# Mutating a minibinder against DarP

The target was the dual-action ribosomal maturation protein DarP from Nitrosospira multiformis.

Target sequence: MEENLADNSEREARPSKTKRKKEMHALQNIGESLVRLDSRRLIELGLPDTLMEAVLEAKRMSKHGALRRQMQLIGKLMRDVDAEPIRKKLDLWGNSSAESTARLHQLERWRERLMADQQMQALSELGQKYPDADLQRLRALARNAVKEKLANKPPKSFRALFQELQKIIPAATGERPGEGID

Starting binder sequence: SRRVEREAYRMAVRFLRIIRGLRGLSDEERFELFLIQLRGMAEIKGNAEAIEVLRELSREELRRIFERALRRVRRE

Folding the sequences together gives this model.
């Protein structure tokens, strides 16, 4: 009696019903992420022409019925594309964006503490974590920022305090104080 | 070289048709996006034609080809 183990091995590689459902959801999620990307990043992915055209068309759609049909087309086209390089790039951009957002919130929290009754605690912590920090400048900027706020003046020192904190607290991805932020 | 130039021209024409709906772009911005697409096709997708185009044609040669493609697509 002959056993065809090679055929069984190929069949064992087939995804289960639950695994196929998860893969379809993953492709749908990638398609939705592509439509949310700005057009420059979308173009950077080097997608096949038909997929890129379908995604750009979806970006122009406002009606739910038309968009739903377009998302179904994108999902179909995604089945014929190697999604792994796309997924890796989307993950990289998402992590970099999340890191930038977290750093922005960290800088804002430091500024708030420096302008509040926690100033001495914040200065002590900053001096310990960042030995090169100009603590006297930070204190002066924070004091002036409080004065500006109470006097209803333009927030010059408030903005300068943030810029000084950017110089002191390094970015993980090479961000520079004041670069490319409007 | 002539074959690669023809391929780059066809790629530029297809790209310009695909991005036709994007508004507010200068011609220089369209060219920069074309270069970005070529690099993505080569580096992310491993597209053999894009690799060959980027290897064999200078930026200025690609710009001249792209300007020809622009004129063609605008007459459509």
């Amino acid at each position: 009696m002959e056993e065809n183990l090679a055929d069984n091995s190929e069949r064992e590689a087939r995804p289960s019903k639950t695994k196929r459902k998860k893969e379809m959801h993953a492709l749908q999620n990638i398609g939705e992420s592509l439509v949310r990307l700005d057009s420059r990043r979308l173009i950077e992915l080097g997608l096949p022409d038909t997929l890129m055209e379908a995604v750009l068309e979806a970006k122009r759609m406002s009606k739910h019925g038309a968009l739903r049909r377009q998302m179904q087309l994108i999902g179909k086209l995604m089945r014929d594309v190697d999604a792994e390089p796309i997924r890796k790039k989307l993950d990289l951009w998402g992590n970099s964006s999340a890191e930038s957002t977290a750093r922005l919130h960290q800088l804002e929290r430091w500024r708030e503490r420096l302008m509040a009754d926690q100033q001495m605690q914040a200065l002590s912590e900053l001096g310990q974590k960042y030995p090169d920090a100009d603590l006297q400048r930070l204190r002066a900027l924070a004091r002036n920022a409080v004065k500006e706020k109470l006097a209803n003046k333009p927030p010059k020192s408030f903005r300068a305090l943030f810029q000084e904190l950017q110089k002191i607290i390094p970015a993980a991805t090479g961000e520079r104080p004041g670069e490319g932020i409007d | 070289s002539r074959r690669v130039e023809r391929e780059a021209y066809r790629m530029a024409v297809r790209f310009l048709r695909i991005i036709r709906g994007l508004r507010g772009l200068s011609d220089e911005e369209r060219f920069e996006l074309f270069l970005i697409q070529l690099r993505g096709m080569a580096e992310i997708k491993g597209n053999a034609e894009a690799i060959e185009v980027l290897r064999e044609l200078s930026r200025e040669e690609l710009r001249r080809i792209f300007e020809r493609a622009l004129r063609r697509v605008r007459r459509e």

Every structure and binding outcome here is a prediction drawn from a modeled interface, with nothing measured.

## Mutant 1: p.Leu33Tyr

Leu33, in the binder's second helix, lay against target Arg40 and Ile43. The p.Leu33Tyr mutant was predicted to bind about as well as the starting binder, which remained the working design.

Tyr33 kept the contact with Ile43, while binder Ile36 took over Arg40. Elsewhere, binder Arg39 gained a salt bridge to target Glu108, but binder Glu43 approached the like-charged target Glu44. Binder Arg14, Phe15 and Leu22 lost their respective contacts with target Asp49, Met52 and Ser39. These gains and losses may have roughly canceled.

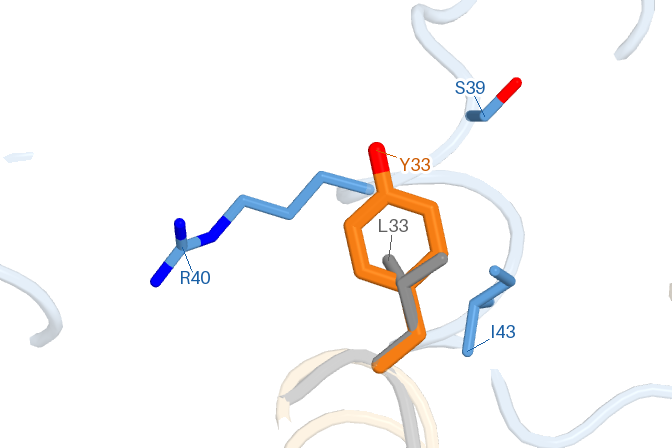
The p.Leu33Tyr site, with the old binder overlaid on the new pose, the old side chain gray, the new one orange, and target Ser39, Arg40 and Ile43 blue. In every panel, a dashed line is a polar contact in that particular model; the description keeps to bonds found in a majority of the models.

## Mutant 2: p.Ile18Asn/p.Ile44Lys

Binder Ile18, in the first helix, touched target Asp49, Met52 and Glu53. Binder Ile44, in the second, touched target Leu45, Pro85 and Lys89. For p.Ile18Asn/p.Ile44Lys, the predicted call was far weaker binding, and the pair was dropped.

The binder could not be placed reliably on the target. Both mutations put polar groups where hydrocarbon had packed, so either or both could have been responsible.

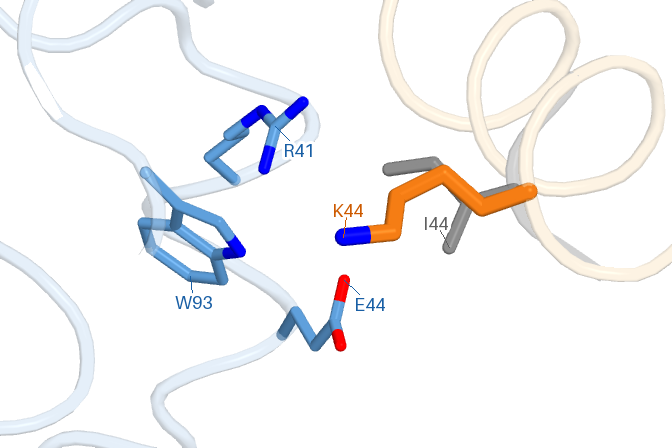
The p.Ile44Lys site with target Arg41, Glu44 and Trp93, the old binder overlaid on the new pose.

## Mutant 3: p.Ile44Ala

This mutation cut binder Ile44, the partner of target Leu45, Pro85 and Lys89, back to a methyl side chain. The prediction marked p.Ile44Ala as probably a much poorer binder, so isoleucine stayed.

No dependable model of the complex emerged. Alanine is nonpolar and suits helices, which suggested that the position also needed enough bulk to reach the target.

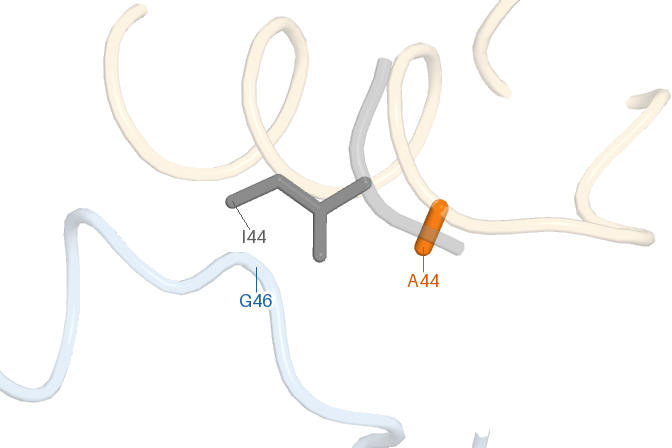
The p.Ile44Ala site with target Gly46, the old binder overlaid on the new pose.

## Mutant 4: p.Gly40Ser/p.Ile44Asn

Binder Gly40 only grazed target Glu44, Leu45 and Gly46, one helical turn from where Ile44 met Leu45, Pro85 and Lys89. The p.Gly40Ser/p.Ile44Asn substitutions sharply reduced predicted affinity and were discarded.

The binding arrangement was uncertain. Serine might have crowded a close approach, or asparagine might have spoiled nonpolar packing, but this mutant could not separate the two.

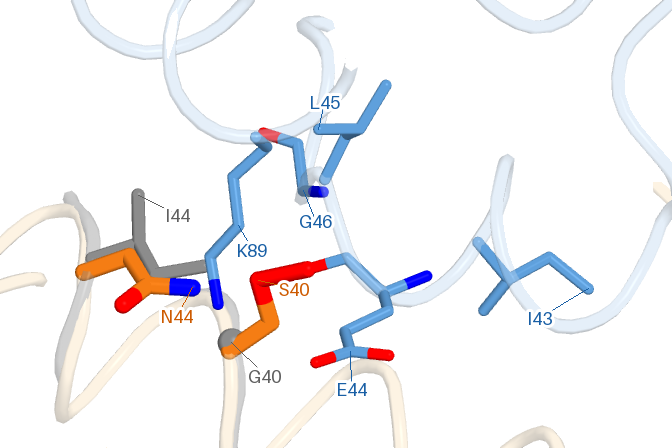
The p.Gly40Ser/p.Ile44Asn sites with target Ile43, Glu44, Leu45, Gly46 and Lys89, the old binder overlaid on the new pose.

## Mutant 5: p.Leu33Trp

Next came p.Leu33Trp, at the binder leucine that rested on target Arg40 and Ile43. It hurt predicted binding badly and was not kept.

The model offered no trustworthy contacts. Since tyrosine had been tolerated, an aromatic ring as such was unlikely to be the trouble, but tryptophan's broader double ring may not have fitted.

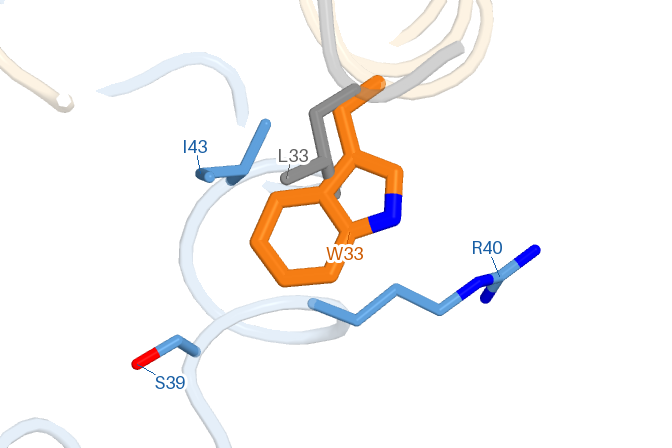
The p.Leu33Trp site with target Ser39, Arg40 and Ile43.

## Mutant 6: p.Ile44Asn

Here asparagine alone replaced binder Ile44, beside target Leu45, Pro85 and Lys89. Predicted binding after p.Ile44Asn deteriorated greatly, and the working design stood.

Again the complex could not be modeled with confidence. Asparagine is not much smaller than isoleucine, so the position probably needed nonpolar character as well as bulk. This mutation sufficed for a loss like that of mutant 4, leaving the effect of p.Gly40Ser unknown.

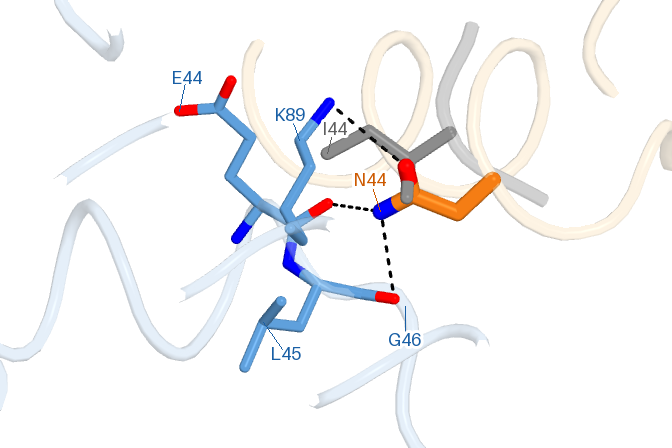
The p.Ile44Asn site with target Glu44, Leu45, Gly46 and Lys89, the old binder overlaid on the new pose.

## Mutant 7: p.Leu33Glu

This mutation put a negative charge where binder Leu33 had touched target Arg40 and Ile43. The p.Leu33Glu mutant was expected to bind far less avidly than the working design and was set aside.

Although glutamate can pair with arginine, no reliable placement was found. Covering Ile43, as leucine and tyrosine both did, probably mattered more, and burying a carboxylate there would be costly.

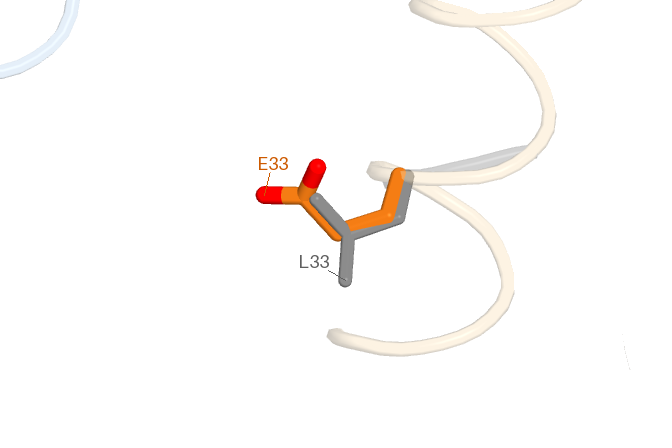
The p.Leu33Glu site, with the old binder overlaid on the new pose and no target residue near enough to draw.

## Mutant 8: p.Ile18Phe

Binder Ile18 sat against Asp49, Met52 and Glu53 on a target helix. The computed call for p.Ile18Phe was much weaker binding, so Ile18 was retained.

The modeled complex was too uncertain to interpret. Because phenylalanine is also hydrophobic, its larger, flatter shape was the likely difficulty.

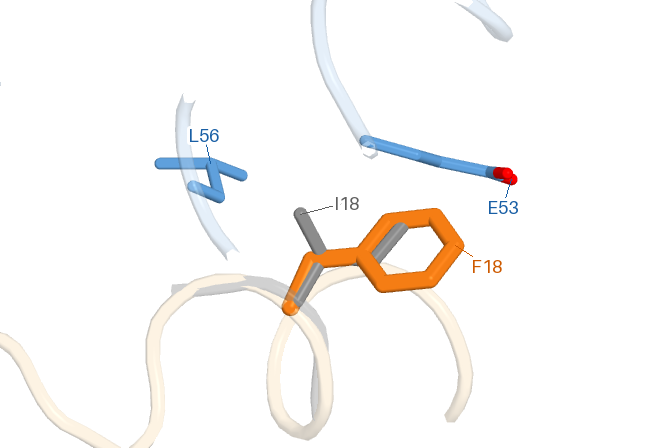
The p.Ile18Phe site with target Glu53 and Leu56, the old binder overlaid on the new pose.

## Mutant 9: p.Ile36Leu

Ile36, in the binder's second helix, contacted target Ile43 and Glu44. The prediction marked p.Ile36Leu as probably a far better binder, and it became the working design.

Leu36 kept Glu44 and exchanged Ile43 for Arg40, a small shift that did not by itself explain so large a gain. Leucine branches farther from the backbone than isoleucine and generally suits helices better, which may have eased the fit.

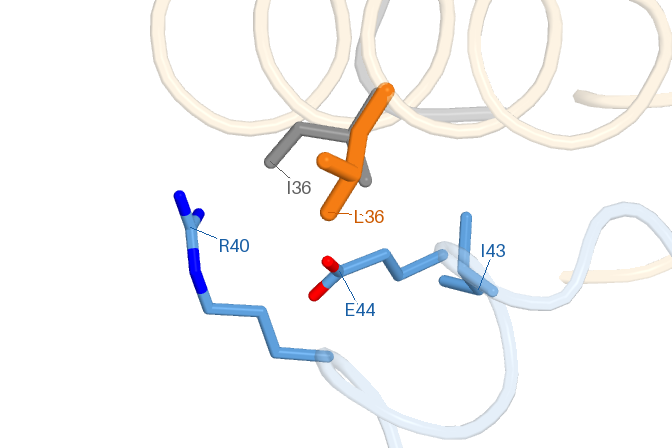
The p.Ile36Leu site with target Arg40, Ile43 and Glu44.

## Mutant 10: p.Leu36Lys

The binder's new Leu36 leaned on target Arg40 and Glu44. The p.Leu36Lys substitution greatly reduced predicted affinity, so leucine stayed.

Lys36 touched only Glu44, without forming a salt bridge. Binder Leu33, Gln37 and Ile44 lost their respective contacts with target Arg40, Ile43 and Leu45. Some new packing appeared elsewhere, but binder Arg23 came near the like-charged target Lys156. Repulsion between Lys36 and Arg40 may have displaced the binder.

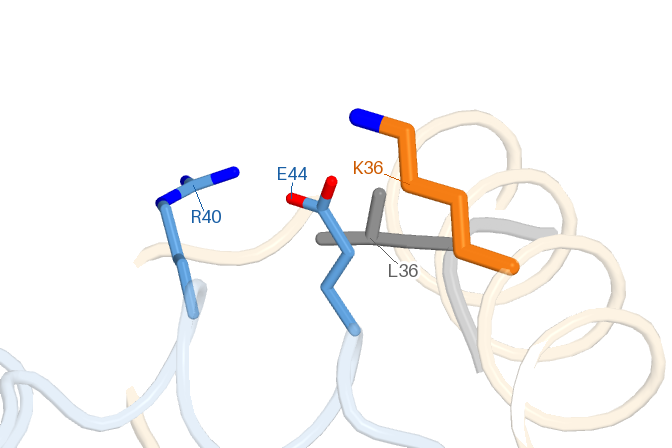
The p.Leu36Lys site with target Arg40 and Glu44.

## Mutant 11: p.Met41Lys

The mutation p.Met41Lys changed a residue in the binder's second helix that lay on Gly46 in a target loop. It helped predicted binding and joined p.Ile36Leu in the working design.

Lys41 still covered Gly46, and added a hydrogen bond to the backbone of target Leu47 and a salt bridge to Asp49. Binder Gln37 also gained a hydrogen bond to Asp49. Lysine's hydrocarbon stem apparently preserved the packing while its charged tip found partners.

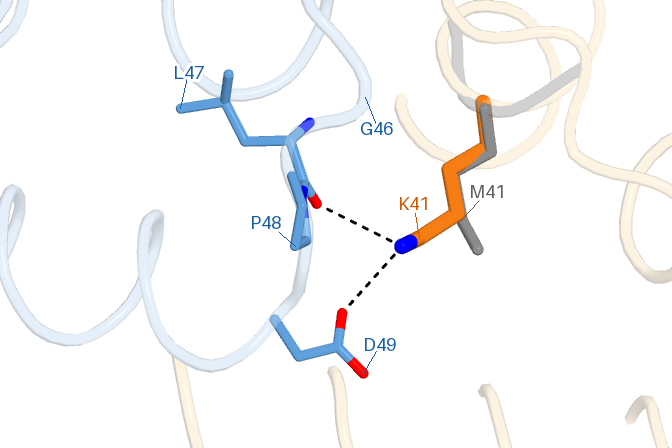
The p.Met41Lys site with target Gly46, Leu47, Pro48 and Asp49.

## Mutant 12: p.Lys45Met/p.Glu67Arg

Binder Lys45, in the second helix, formed a hydrogen bond to the backbone of target Asp82. Binder Glu67, in the fourth, had no lasting target contact. Predicted binding after p.Lys45Met/p.Glu67Arg improved, and both mutations were carried forward.

Met45 gave up the hydrogen bond and settled against target Gly46 and Ile86, while Arg67 found no consistent partner. Extra nonpolar packing beside binder Ile44 was a plausible explanation, but neither mutation was tested alone.

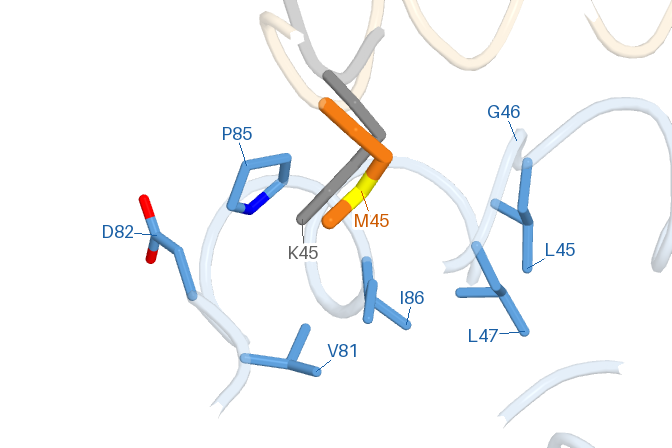
The p.Lys45Met site with target Leu45, Gly46, Leu47, Val81, Asp82, Pro85 and Ile86.

## Mutant 13: p.Leu36Gln

A neutral amide replaced binder Leu36, which had touched target Arg40 and Glu44. The p.Leu36Gln mutant was expected to bind much as the working design did and was not adopted.

Gln36 merely brushed target Arg40, Ile43 and Glu44. Close packing here therefore seemed dispensable, at least in this design, consistent with leucine's earlier advantage arising from the removal of isoleucine's branch next to the backbone.

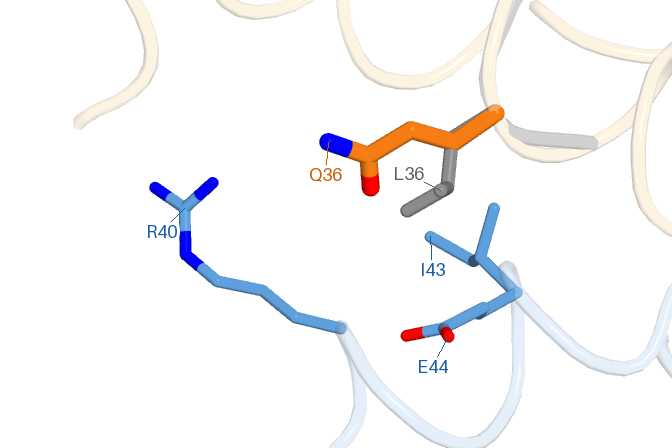
The p.Leu36Gln site with target Arg40, Ile43 and Glu44.

## Mutant 14: p.Leu22Tyr/p.Leu36His

Leu22, in a binder loop, touched target Ser39, while binder Leu36 met target Arg40 and Glu44. For p.Leu22Tyr/p.Leu36His, the predicted call was no appreciable difference, and both leucines stayed.

Tyr22 lay against target Ser39 and Leu56 and formed a hydrogen bond to Ser39. His36 kept only Glu44, and binder Phe15 lost target Met52. The mutations may each have been neutral or may have offset one another.

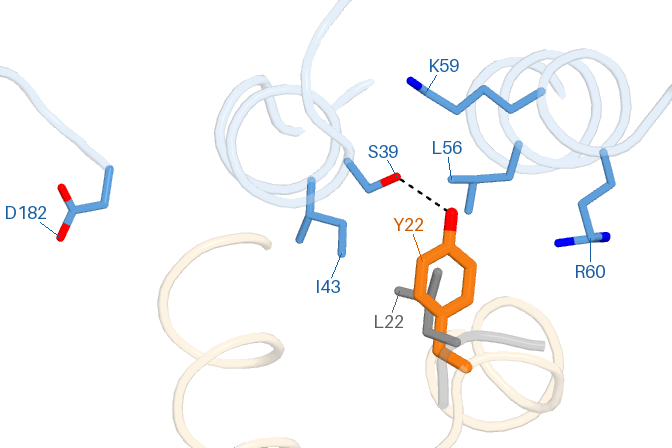
The p.Leu22Tyr site with target Ser39, Ile43, Leu56, Lys59, Arg60 and Asp182.

## The final design

The best design was mutant 12, carrying p.Ile36Leu/p.Met41Lys/p.Lys45Met/p.Glu67Arg. It was predicted to bind far better than the starting binder, with a confidently modeled interface.

Final binder sequence: SRRVEREAYRMAVRFLRIIRGLRGLSDEERFELFLLQLRGKAEIMGNAEAIEVLRELSREELRRIFRRALRRVRRE

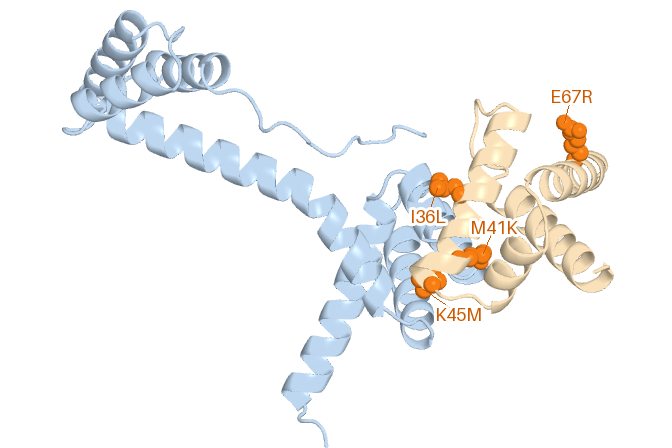
The whole final complex, with the target pale blue, the binder pale orange and the side chains changed from the start as orange spheres.

## What the predictions favored against DarP

The predictions favored well-fitted nonpolar side chains on the binder's first two helices. Binder Ile44 covered target Leu45, Pro85 and Lys89, and tolerated neither alanine nor asparagine. Binder Ile18 suited the surface around target Met52 far better than phenylalanine did. Binder position 33 accepted leucine or tyrosine over target Ile43, but not tryptophan or glutamate. Binder Phe15, never mutated, bridged target Ile43 and Met52, and Met45, favored only as tested alongside Arg67, extended the packing to target Ile86.

The value of a charge depended on its neighbors. Lysine was favored at binder position 41, within reach of target Asp49 and the Leu47 backbone, but strongly disfavored at position 36, near target Arg40. There the predictions favored an uncharged side chain without a branch next to the backbone, such as leucine or glutamine.